Minibinder design against a bacterial acyl-CoA dehydrogenase/oxidase domain protein

The target was a bacterial protein containing an acyl-CoA dehydrogenase/oxidase C-terminal domain. Its site was a mostly helical surface, with nonpolar patches among charged side chains.

Target sequence: MPSGGVHSIGYALADAKTTIEAARYLSWRACHALDTQSPGADELAVQAKIFGSEAAVRVITDLMRVVGIDSYDHAAPFGRLLQDALALPIFDGGNMGIRRRQLHAMLMRPDYDPLTACGGA

Starting binder, 75 residues with two helices: SDDDDDFDLEDRKMTKLSLILLIMGLGDLIDDLLAKGDYTKEDIIEVVEDFADQVRAFRDFRRRFRDDDDDDDDD

Predicted starting complex, target first:
Amino acid sequence: MPSGGVHSIGYALADAKTTIEAARYLSWRACHALDTQSPGADELAVQAKIFGSEAAVRVITDLMRVVGIDSYDHAAPFGRLLQDALALPIFDGGNMGIRRRQLHAMLMRPDYDPLTACGGA
Amino acid sequence: SDDDDDFDLEDRKMTKLSLILLIMGLGDLIDDLLAKGDYTKEDIIEVVEDFADQVRAFRDFRRRFRDDDDDDDDD
Repeated sequence: MPSGGVHSIGYALADAKTTIEAARYLSWRACHALDTQSPGADELAVQAKIFGSEAAVRVITDLMRVVGIDSYDHAAPFGRLLQDALALPIFDGGNMGIRRRQLHAMLMRPDYDPLTACGGA
Repeated sequence: SDDDDDFDLEDRKMTKLSLILLIMGLGDLIDDLLAKGDYTKEDIIEVVEDFADQVRAFRDFRRRFRDDDDDDDDD
């Protein structure tokens, strides 16, 4: 008989860790490209911004779901954390608006080559 | 930046700051919880409390960074 809380929390943590690692590696790649002024730095930065900020919100809300009703308590950290995390998509340009539009424009350049655009050579 | 459509220098700076938070802060959240090996509700609240403090501090630092650039209103 599984201990209901332990298995449920474990699955949520596995999903969160996977999402976080994807966001971290993309962010590292983007930061490196920005620091070295590599081709595709802007594309990677926009990709990392969109994915990473939405991943952070997803992880926070998934943890709220695991904790349950207590996560809505004023004393609990989730409310203020979510408010601050939601500012990341909006504060640097909205992900649904400006950032996705910027990315699409980059992908539609006449000289865009997906094999080399982000420094694959 | 006044030009919303272009990914400019200000966008690069602000985006990089946000990515640093993602790399260092969010990653540590789950790793700290996994290191405990005990997945109680109280453990989750504790590590989220620490992360929430980091995010608030980062937001405050980032806001001061923008103000020093003399670039935008704080609206």

All structures were predicted, and every outcome was computed at the interface rather than measured. Each mutant was made from, and compared with, the best design so far, called the incumbent. Swapped residues belong to the binder, and the partners they touch to the target.

1. L22S+I23A shortened two first-helix side chains that lay against target Gly52 and Ser27, respectively. Predicted affinity was essentially unchanged, and the incumbent stayed. Ser22 grazed Ile90, while Ala23 touched Arg24 and made a backbone hydrogen bond to it. Neither large side chain seemed essential.

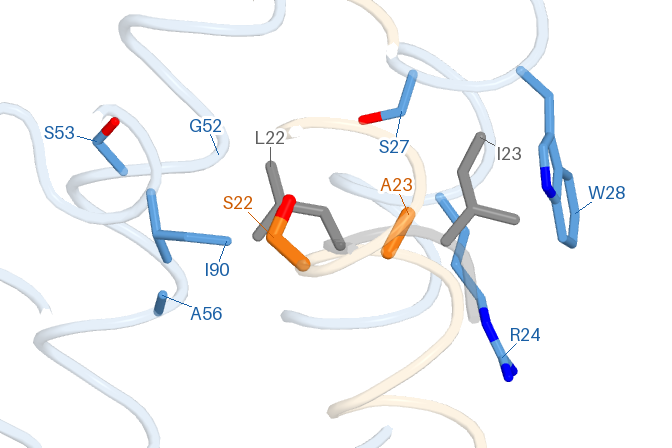
L22S+I23A near target Arg24, Ser27 and Gly52, with old side chains gray, new ones orange and target residues blue. These views use one predicted model apiece and draw its polar contacts as dashes; the text counts only contacts that most of the models share.

2. L26K+G27Y replaced a leucine nestled against target Ile20, Ala56 and Val59, and a glycine that skimmed Ile20 and Arg24. The calculation strongly disfavored the pair. No reliable placement emerged; charge on a nonpolar patch, crowding by tyrosine, or both could have been responsible.

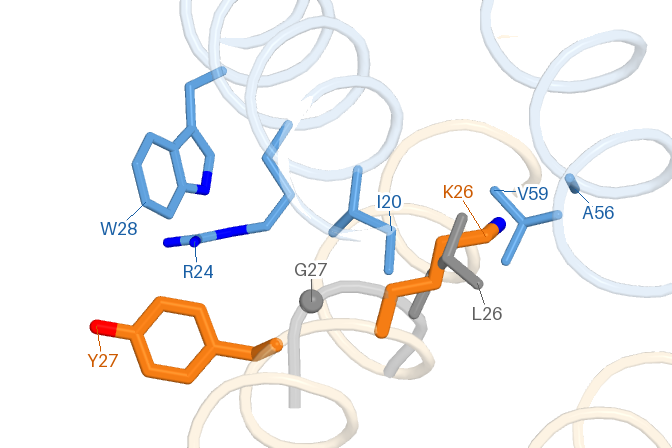
L26K+G27Y with target Ile20, Arg24, Ala56 and Val59.

3. In L33K+R62T, the leucine had rested on target Leu13, and the arginine had no consistent partner. The modelled interface deteriorated sharply. Lys33 hardly reached Leu13, Thr62 remained unengaged, and binder Asp53 lost its salt bridge to Arg80. Weaker nonpolar packing was a plausible cause.

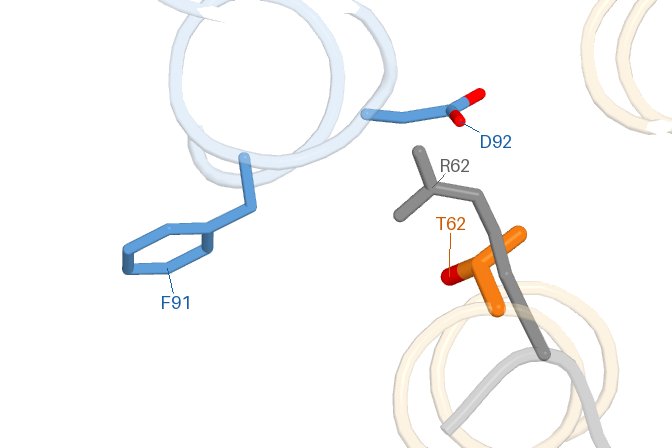
R62T with target Phe91 and Asp92.

4. L34R+F51D put charges where leucine had touched target Leu13 and Lys17 and phenylalanine had touched Leu81. By the model, this mutant was far less likely to bind. Its position was uncertain, perhaps because both helices had given up a hydrophobic contact.

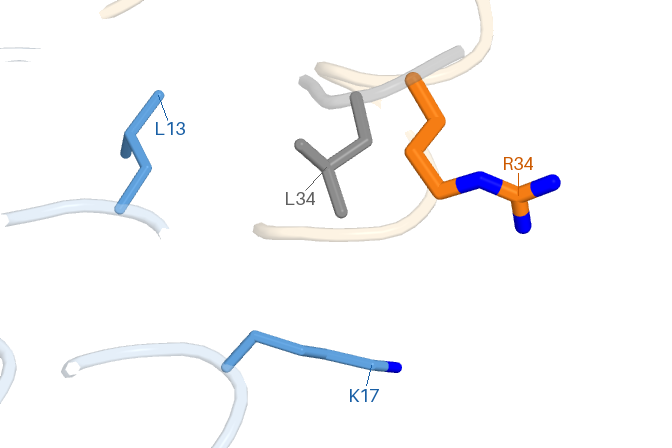
L34R with target Leu13 and Lys17.

5. L26K+D53E combined lysine at the target's Ile20/Ala56/Val59 patch with a lengthening of the acid paired with Arg80. A much weaker binder was expected. Again there was no dependable pose, and since aspartate to glutamate is conservative, suspicion fell on the shared L26K.

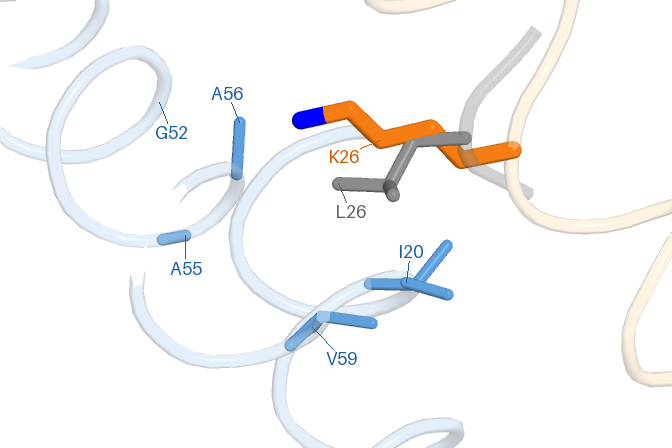
L26K with target Ile20, Ala56 and Val59.

6. I23S+R59K altered the isoleucine on target Ser27 and an arginine salt-bridged to Asp84. The calculation was indifferent, leaving the incumbent in place. Ser23 made the same backbone hydrogen bond to Arg24 as alanine had, and Lys59 kept the bridge, suggesting that either positive side chain served.

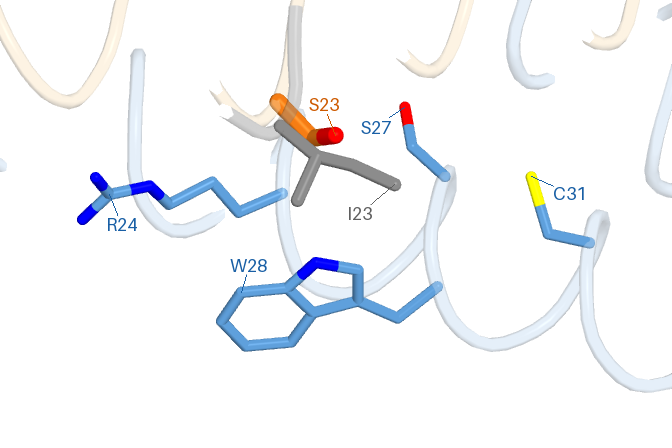
I23S with target Arg24 and Ser27.

7. I30R+E49P replaced an isoleucine against target Ala16 and Lys17, and a glutamate that touched Pro77 and paired with Arg80. The swaps were expected to reduce affinity greatly. Arg30 paired with Glu21 but sat near the like-charged Arg24, and binder Asp31 lost its bridges to Lys17 and Arg24. Pro49 gave up the Arg80 bridge and may also have strained the second helix.

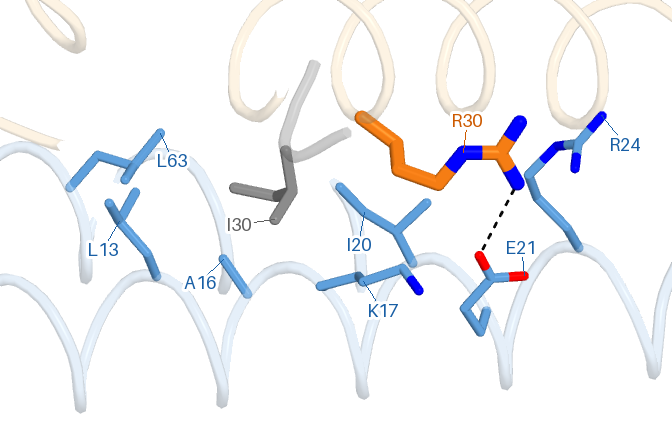
I30R with target Lys17, Ile20, Glu21 and Arg24.

8. A52E+R56H changed an alanine lying on target Arg80 and Leu81, and an arginine bridged to Asp84. The modelled interface deteriorated. Glu52 gained a salt bridge to Arg80, but His56 lost the one to Asp84 and only brushed Ala85, apparently a poor exchange.

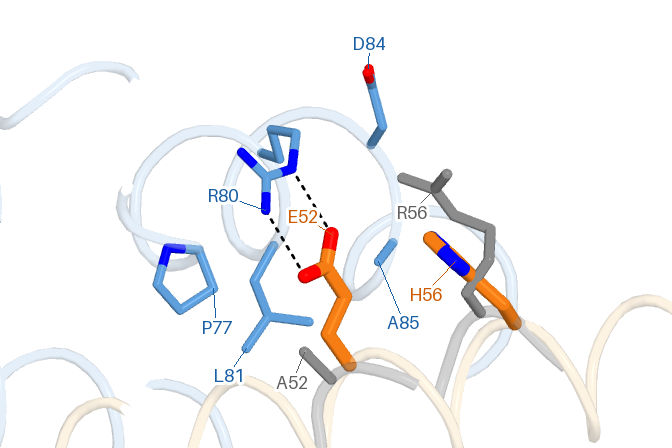
A52E+R56H with target Arg80, Leu81, Asp84 and Ala85.

9. L22T+A52D changed the leucine on target Gly52 and the alanine on Arg80 and Leu81. This mutant was expected to be a weaker binder. Asp52 paired with Arg80, but Thr22 had no steady partner, the binder shifted, and its Phe7 left Asp42 and Ala45. An acid beside nonpolar Leu81 may have been costly here and in the previous mutant.

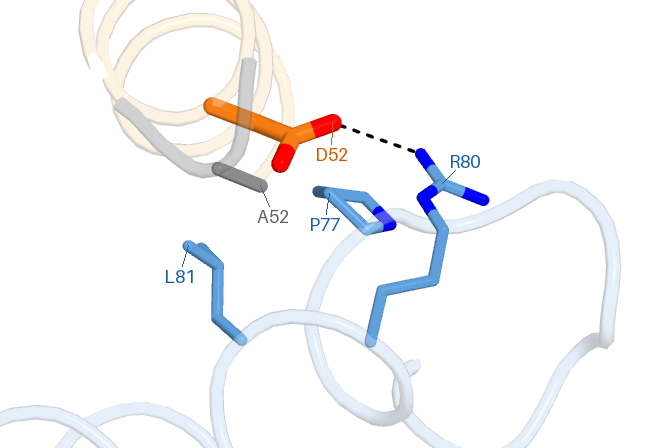
A52D with target Pro77, Arg80 and Leu81.

10. D11S+L26P removed an aspartate bridged to target Arg99 and the leucine on Ile20, Ala56 and Val59. Binding became far less likely in the model, which found no convincing pose. Proline probably disturbed the first helix while giving up leucine's packing, though the missing bridge could also have mattered.

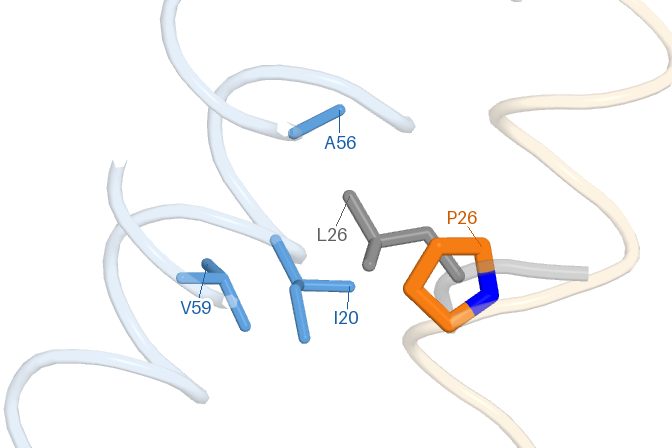
L26P with target Ile20, Ala56 and Val59.

11. D4L+I44Y changed an unengaged loop aspartate and an isoleucine set against target Leu63, Val66 and Val67. The calculation disfavored it. Leu4 found no partner; Tyr44 kept the old contacts, reached Phe78 and hydrogen-bonded to the Leu63 backbone. However, binder Asp5 lost Arg101 and Phe7 lost Asp42 and Ala45, so distant losses may have outweighed local gains.

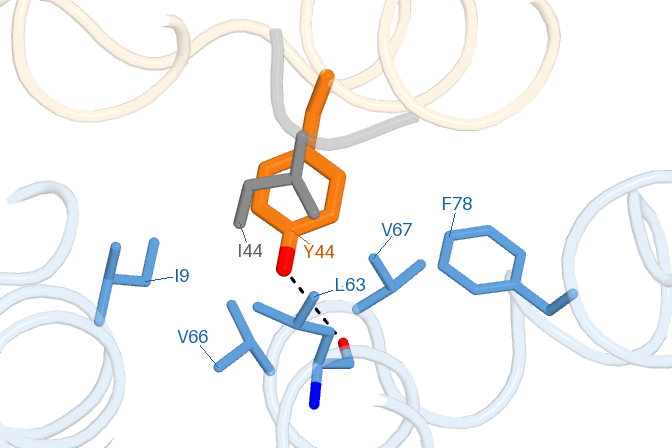
I44Y with target Leu63, Val66, Val67 and Phe78.

12. Y39W+R62H altered the loop tyrosine on target Ile9 and Leu13, plus an arginine without a steady contact. Predicted affinity fell. Trp39 traded Ile9 for Gly10, His62 met Phe91, and binder Phe7 lost Gln102. These changes did not clearly explain the result.

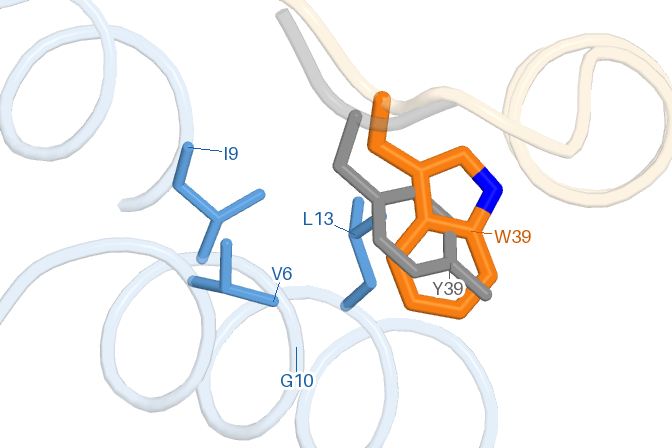
Y39W with target Ile9, Gly10 and Leu13.

13. D5L+F7L changed two residues in the N-terminal loop: an aspartate bridged to target Arg101, and a phenylalanine touching Asp42, Ala45, Val46, Gln102 and Met106. The modelled interface improved, and this mutant became the incumbent. Leu5 grazed Gln102 and Ala105, and Leu7 retained Asp42 and Val46. Farther away, binder Val48 moved from Pro77 onto Ile60 and Met64. Better seating of the second helix might explain the gain, but neither swap was tested alone.

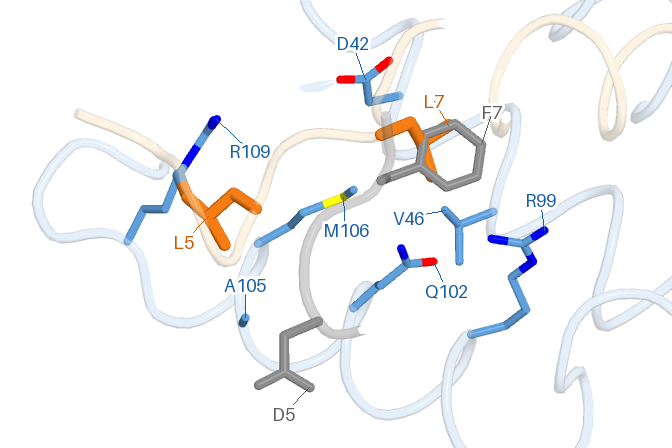
D5L+F7L with target Asp42, Val46, Gln102, Ala105 and Met106.

14. T15I+L22S changed a threonine on target Ala45 and the leucine on Gly52. The pair was expected to enhance affinity and was carried forward as the new incumbent. Ile15 kept Ala45 and added Lys49 and Arg99, plausibly along their nonpolar stems. Ser22 had no steady contact, which pointed toward Ile15 without isolating it.

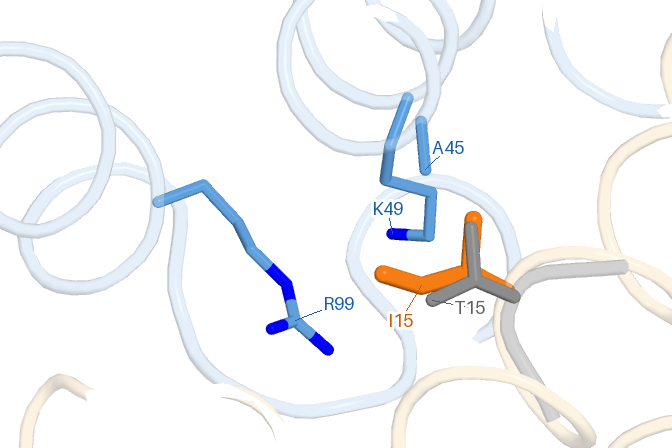
T15I with target Ala45, Lys49 and Arg99.

15. L26R+V55W replaced the leucine on target Ile20, Ala56 and Val59, and a valine that now only skimmed Asp84. The calculation heavily disfavored this mutant. Arg26 made no lasting contact, Trp55 lay against Ala56, Leu81 and Leu88, and the binder shifted. The large ring apparently could not replace leucine's packing, and may itself have displaced the binder.

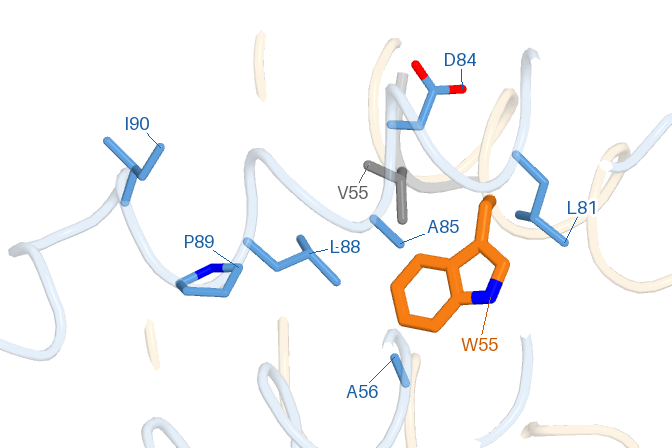
V55W with target Ala56, Leu81, Asp84 and Leu88.

16. K16R+S18N changed a lysine bridged to target Asp35 and a serine against Lys49. A far weaker binder was predicted. Arg16 kept the bridge and Asn18 hydrogen-bonded to Asp92, while binder Met24 lost Ser27 and Ile30 lost Lys17. Such modest changes left the size of the drop unexplained.

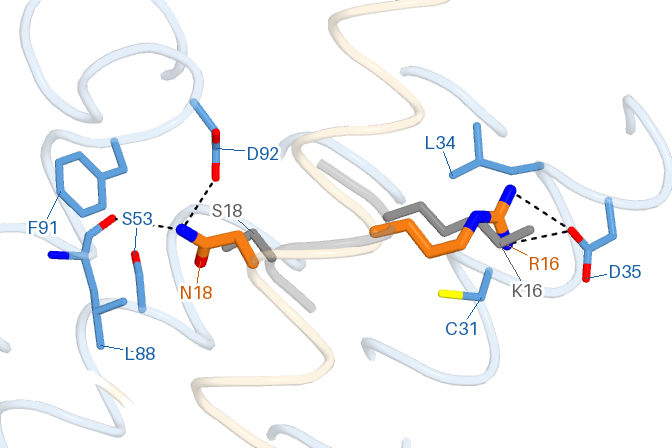
K16R+S18N with target Asp35 and Asp92.

17. I15T+L21A restored threonine where isoleucine touched target Ala45, Lys49 and Arg99, and trimmed a leucine with no regular partner. The modelled interface deteriorated greatly. Thr15 held only Ala45, Ala21 met Ile90, and binder Val48 lost Ile60. This supported a role for Ile15, although losing Leu21 might also have unsettled the binder's fold.

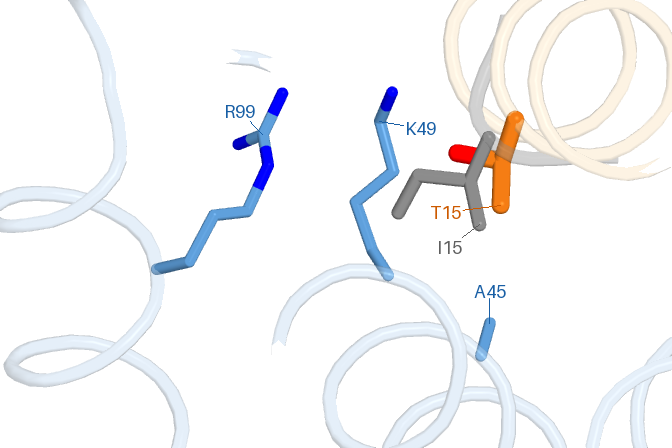
I15T with target Ala45, Lys49 and Arg99.

18. S18K+I44V changed the serine beside target Lys49 and the isoleucine on Leu63 and Val67. The swaps were expected to reduce affinity steeply. Val44 kept both partners, but Lys18 placed a positive charge next to Lys49 and the binder shifted, making repulsion a likely contributor.

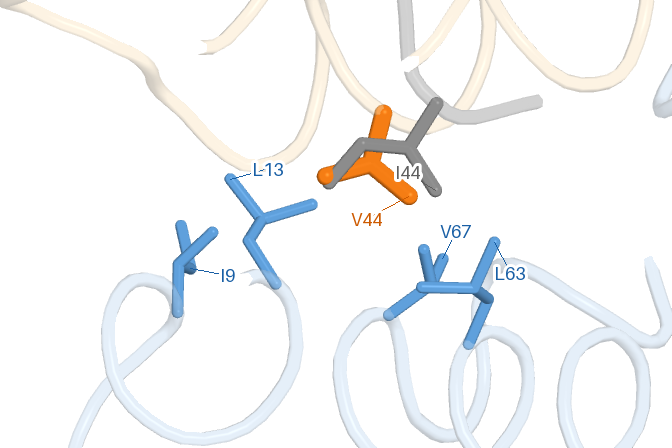
I44V with target Leu63 and Val67.

The best design was mutant 14, carrying D5L+F7L+T15I+L22S. The calculation favored it strongly over the start, and its predicted interface was confident.

Final binder: SDDDLDLDLEDRKMIKLSLILSIMGLGDLIDDLLAKGDYTKEDIIEVVEDFADQVRAFRDFRRRFRDDDDDDDDD

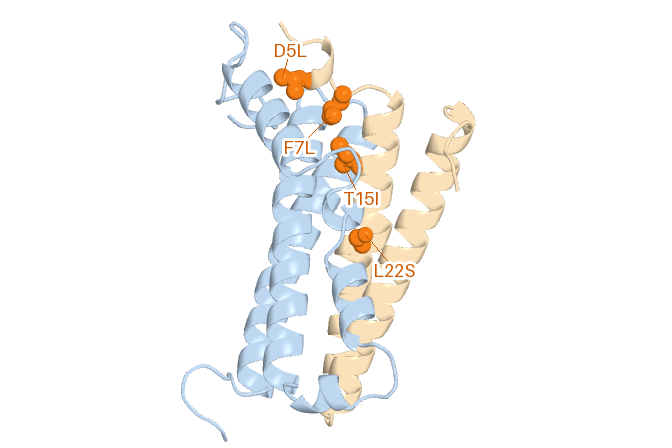
The final complex, with the target pale blue, the binder pale orange and side chains that differ from the start as orange spheres.

For this target, the predictions favored nonpolar packing by both helices, though paired swaps left each position's share an inference. The clearest preference was for binder Leu26 on target Ile20, Ala56 and Val59. The best design also placed Ile15 on Ala45, Lys49 and Arg99; Ile30, Leu33, Leu34 and Tyr39 around the target's Leu13 and Lys17; and Ile44, Val48 and Phe51 along its Ile60 to Val67 stretch. Leucines suited binder loop positions 5 and 7, while 22 and 23 tolerated small residues.

Complementary charges accompanied this packing: binder Asp31 faced Lys17 and Arg24, and binder Arg12, Lys16 and Arg56 faced Asp42, Asp35 and Asp84, respectively. Position 59 accepted arginine or lysine. The calculation disfavored mutants with charges at binder positions 26, 30, 33, 34, 51 or 52, lysine at 18, proline within a helix, a larger ring at 39, or tyrosine or valine at 44.